# Nanobody design against the bacterial type IV secretion protein Rhs

Target sequence: MKRLFTLLLIALLSASSAYAQRMYDGSGRQVGRVDGERYYDGSGHQIGRVDGSTIYDGSGRQLGRIDGQRVYNSSGSQIGRIDGERLYSGSGYQMGRIDGERIYDGSGRQIGRADGLRRMQMIVYFYFFM

Starting nanobody, numbered sequentially rather than by an antibody scheme: QVQLQESGGGSVQAGGSLTLSCAASGYTLRFYSVGWFRQAPGKENEGVAAISYDGDTITYADSVKGRFTISRDNAKDTVYLRMNSLKPEDTAIYYCASKLGLGLDFSRFRYWGQGTQVTVSS

All structures and changes in binding here are computed, not measured.

## CDR3 and its neighbouring loops

Would the nanobody variant with L102Y and D105R outcompete the starting design for the target?

Result: No, it is predicted to lose, so the starting design remains the incumbent. Binder Leu102 originally rests against target Ile79, while binder Asp105 has no stable contact. The variant cannot be placed reliably, so contacts offer no explanation.

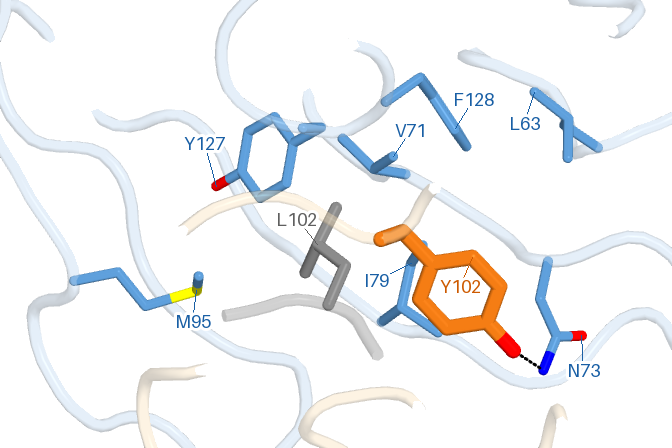
L102Y near target Asn73, Ile79 and Phe128, with the old side chain gray, the new one orange and target residues blue. Dashes in these pictures mark polar contacts in a single prediction; a bond that most other predictions lack is treated as absent in the text.

How do T28R and D105W look for binding?

Result: Poor; predicted binding deteriorates. Neither original residue steadily touches the target, and the variant's placement is uncertain, leaving the cause unknown.

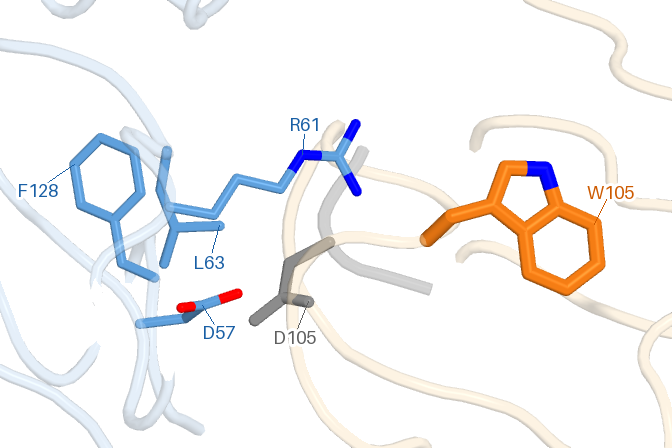
D105W laid onto the earlier design's pose, near target Asp57, Arg61 and Leu63.

Is the variant with L100W and D105R a gain, a loss or neutral for binding?

Result: Neutral in the prediction, so the incumbent stays. Binder Trp100 keeps leucine's contacts with target Ile111, Phe126 and Met130 and adds target Met95 and Asp105. Binder Arg105 finds no steady partner, and binder Arg108 leaves target Ile47. The larger ring's extra reach brings no net benefit in this pairing.

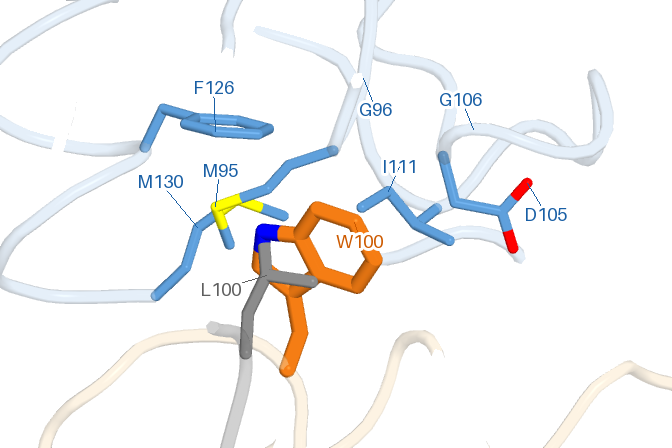
L100W among target Met95, Ile111, Phe126 and Met130.

Is complex formation favoured or disfavoured by Y53L with L102E?

Result: Strongly disfavoured, as modelled. The incumbent's Tyr53 and Leu102 lie against target Met95 and Ile79, respectively. No dependable pose emerges for the variant, but placing a charge beside nonpolar Ile79 and removing an aromatic ring could both be costly.

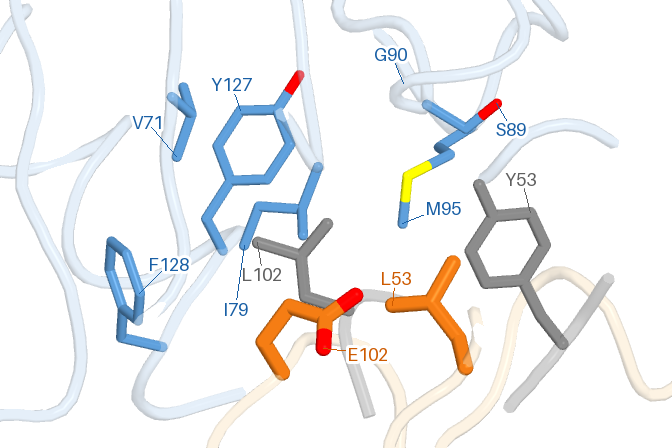
L102E and Y53L near target Ile79, Met95 and Tyr127.

## Around target Ile79, Met95 and the C-terminus

Would the variant with F31L and L102Y outcompete the incumbent?

Result: Yes, by a wide predicted margin, and it becomes the incumbent. Binder Leu31 keeps target Tyr93 and trades Gly106 for Met95. Binder Tyr102 retains target Ile79, adds packing against Asn73 and Phe128, hydrogen-bonds to Asn73, and pairs its backbone with that of Tyr127. A ring with a polar tip plausibly suits this mixed surface. Still, L102Y loses when paired with D105R, so it cannot take sole credit.

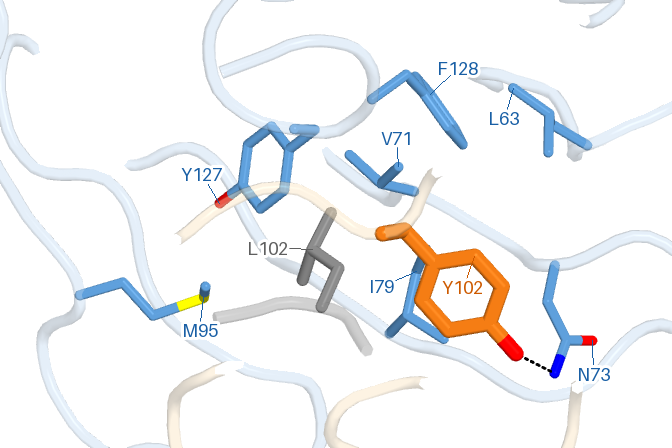
L102Y beside target Asn73, Ile79, Tyr127 and Phe128.

How do L100R and G103S look for binding?

Result: Promising: predicted binding improves, and both substitutions carry forward. Like leucine, binder Arg100 lies against target Phe126 and Met130, but it also hydrogen-bonds to the Met95 backbone and forms a backbone bond with Met130. Binder Ser103 keeps glycine's backbone bond to target Phe128 and reaches Leu63. Arginine's long stem may preserve packing while its tip offers polar contacts, though either substitution could drive the gain.

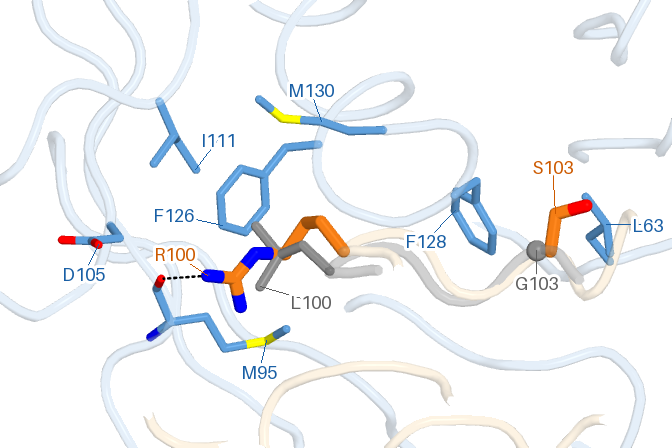
L100R and G103S with target Leu63, Met95, Phe126 and Met130.

Is the variant with L31F and S33T a gain, a loss or neutral?

Result: A predicted loss. Binder Phe31 adds target Asp105 and Gly106 to leucine's contacts, while Thr33, like serine, makes no steady contact. Elsewhere, some hydrogen bonds appear, but binder Asp56 loses those to target Asn73 and Ser77. The bulkier residues may shift how the loops sit.

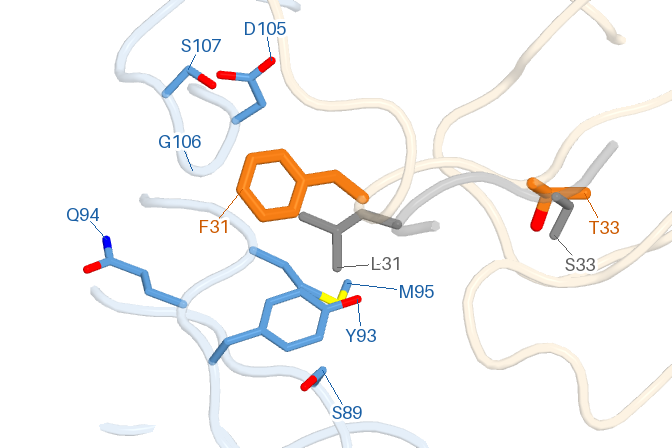
L31F and S33T with target Tyr93, Met95, Asp105 and Gly106.

Is complex formation favoured or disfavoured by Y53W, R100L and Y102L together?

Result: Heavily disfavoured in the prediction. Both leucines keep the backbone pairing, but binder position 100 loses its hydrogen bond to target Met95, and position 102 loses target Asn73. Binder Trp53 gives up tyrosine's bond to the target Ile79 backbone and gains packing against Tyr127. The lost polar contacts are a plausible cause.

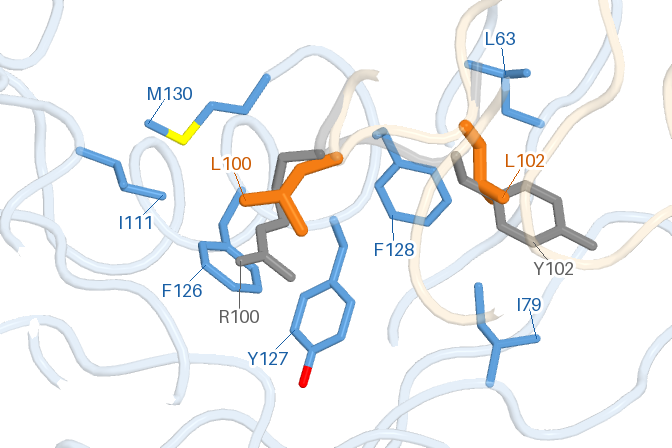
Y102L and R100L near target Ile79, Phe126, Phe128 and Met130.

## The polar surface from target Asp25 to Arg61

Would the variant with R108K and R110V outcompete the incumbent?

Result: No, it is expected to lose badly. Binder Lys108 forms a salt bridge with target Asp41, but lacks arginine's contact with Ile47 and its bond to the Val31 backbone. Binder Val110 loses the salt bridge to target Asp25. Removing a positive charge from beside target Arg29 apparently does not compensate.

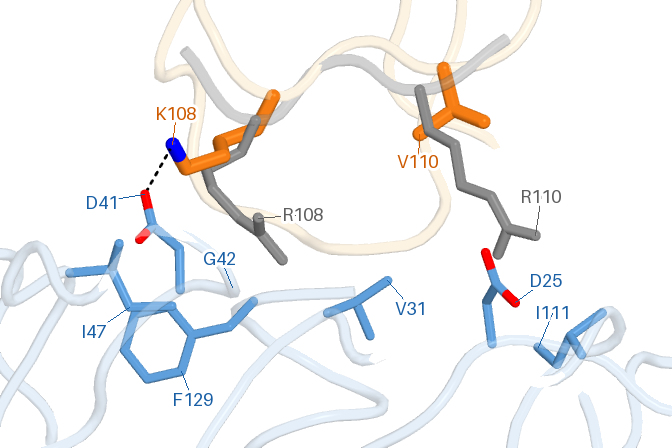
R108K and R110V with target Asp25, Val31, Asp41 and Ile47.

How do Y53W, D105R and F106Q look for binding?

Result: Promising: computed binding improves, making this the incumbent. Where binder Phe106 has no steady partner, Gln106 touches target Ile47, Asp57 and Gly58 and hydrogen-bonds to Ser59 and the Gly58 backbone. Binder Trp53 again trades a hydrogen bond for packing against target Tyr127, and binder Arg105 meets target Arg61 despite their like charges. Glutamine's amide seems well matched to this polar loop, although its contribution is not isolated.

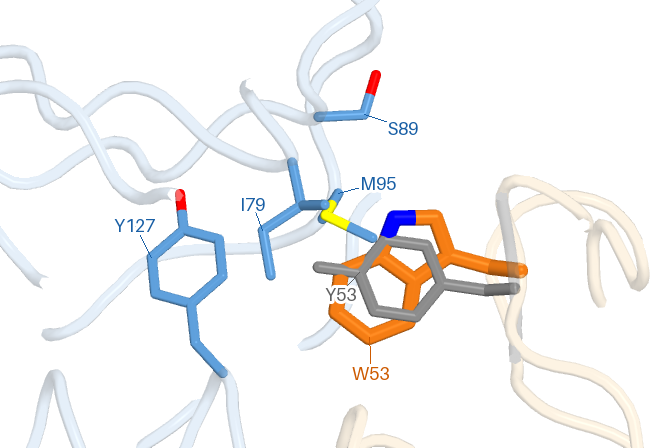
Y53W beside target Ile79, Met95 and Tyr127.

## CDR3 across the target surface

Is the variant with R100F and S107V a gain, a loss or neutral?

Result: A large predicted loss. Binder Phe100 keeps arginine's packing partners and adds target Ile111, while binder Val107 keeps target Ile47 and adds Phe129. Binder Gln106 slips off target Asp57, but the contacts do not explain so large a drop.

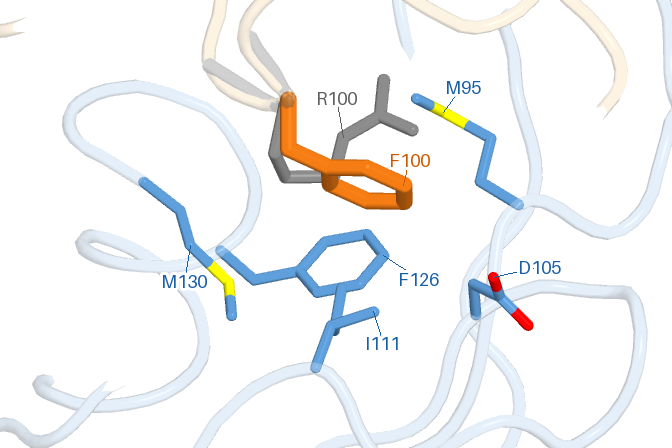
R100F among target Met95, Ile111, Phe126 and Met130.

Is complex formation favoured or disfavoured by Y102Q with Q106N?

Result: Strongly disfavoured, as computed. The variant has no trustworthy pose. Binder Gln102 lacks the ring that lies against target Ile79 and Phe128, and the shorter Asn106 may fail to reach target Gly58 and Ser59.

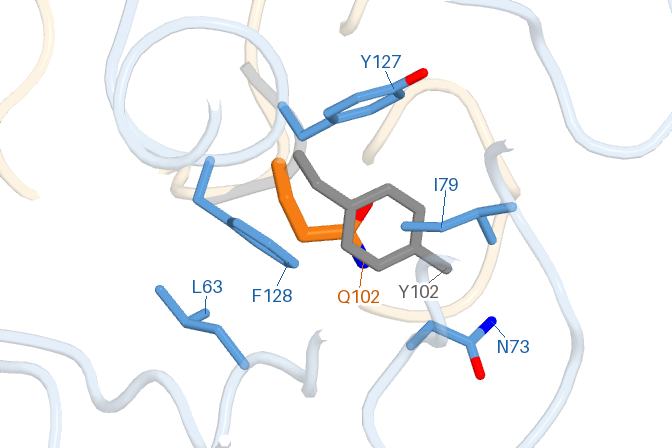
Y102Q near target Asn73, Ile79 and Phe128.

Would the variant with D56L, Y102V and Q106D outcompete the incumbent?

Result: No, it is predicted to fall far behind. Binder Leu56 touches target Asn73 and Ser75 but cannot reproduce aspartate's hydrogen bonds. Binder Val102 keeps its backbone pairing yet loses target Asn73 and Ile79. Binder Asp106 loses glutamine's hydrogen bonds and sits near target Asp57, which probably repels it.

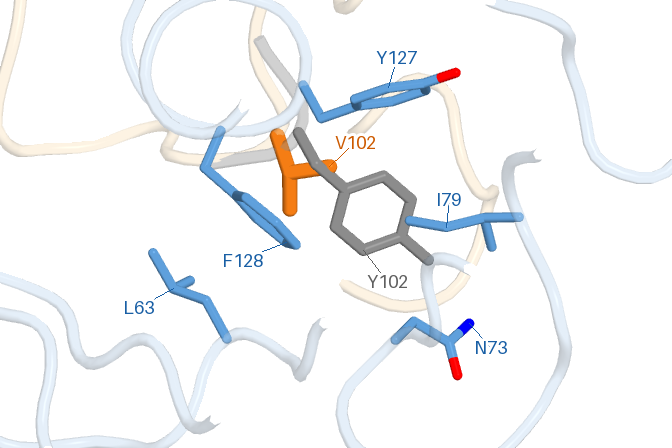
Y102V with target Asn73, Ile79, Tyr127 and Phe128.

How do W53F, R100L and Q106F look for binding?

Result: Very poor; predicted binding deteriorates sharply. The variant cannot be positioned with confidence. Binder Phe106 has no amide to offer target Gly58 and Ser59, and the smaller residues at 53 and 100 may fit less well around target Met95.

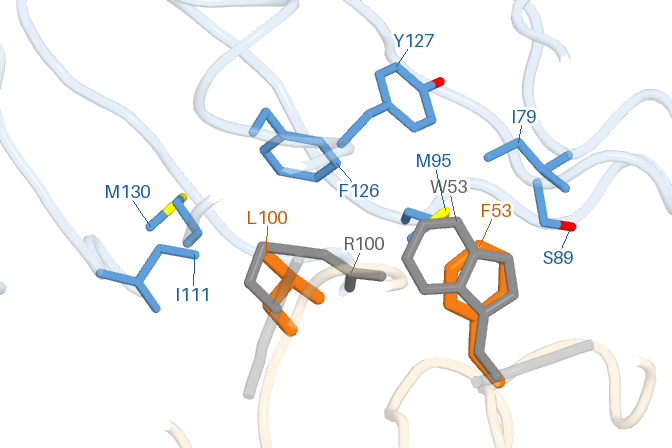
R100L and W53F near target Ile79, Met95, Phe126 and Tyr127.

Is the variant with R100V and R110Y a gain, a loss or neutral?

Result: A large loss in modelled binding. Binder Val100 keeps target Phe126 and Met130 but exchanges Met95 for Ile111. Binder Tyr110 only grazes the target, and the salt bridge to Asp25 disappears. R110V removes the same bridge, which suggests that it matters, though neither substitution is tested alone.

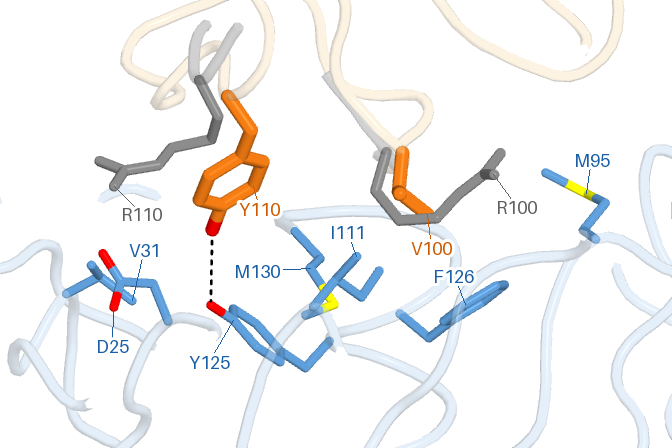
R100V and R110Y with target Asp25, Ile111, Phe126 and Met130.

## The whole interface

The best design carries F31L, Y53W, L100R, L102Y, G103S, D105R and F106Q. Its interface is modelled with confidence, and it is predicted to bind far better than the starting nanobody.

Final sequence: QVQLQESGGGSVQAGGSLTLSCAASGYTLRLYSVGWFRQAPGKENEGVAAISWDGDTITYADSVKGRFTISRDNAKDTVYLRMNSLKPEDTAIYYCASKRGYSLRQSRFRYWGQGTQVTVSS

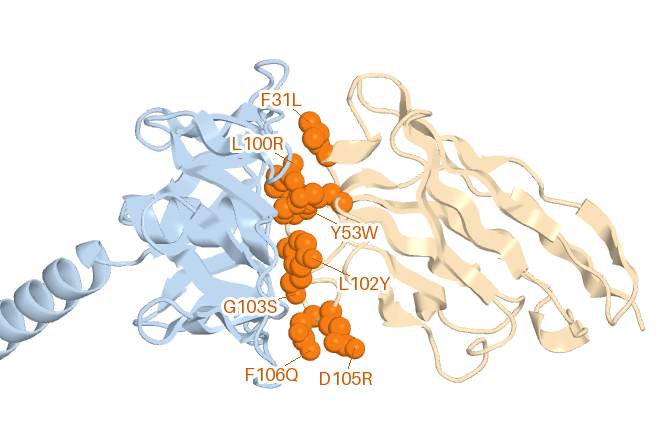
The final complex, with the target pale blue, the binder pale orange and side chains that differ from the start as orange spheres.

The predictions favour a binder whose residues 100 to 103 pair their backbone with target Tyr127, Phe128 and Met130. That pairing survives in several much poorer variants, so side chains appear to matter too. The favoured ones combine packing with polar groups: Arg100 against target Met95, Phe126 and Met130; Tyr102 against target Asn73, Ile79 and Phe128; and Gln106 at target Gly58 and Ser59.

Around these, the predictions favour binder Leu31 and an aromatic residue at 53 near target Met95, binder Asp56 for hydrogen bonds to target Asn73 and Ser77, and binder Arg110 opposite target Asp25. They disfavour acidic residues at binder positions 102 and 106, and generally disfavour replacing hydrogen-bonding or salt-bridging side chains with hydrophobic ones. Because every variant combines substitutions, each preference is an inference.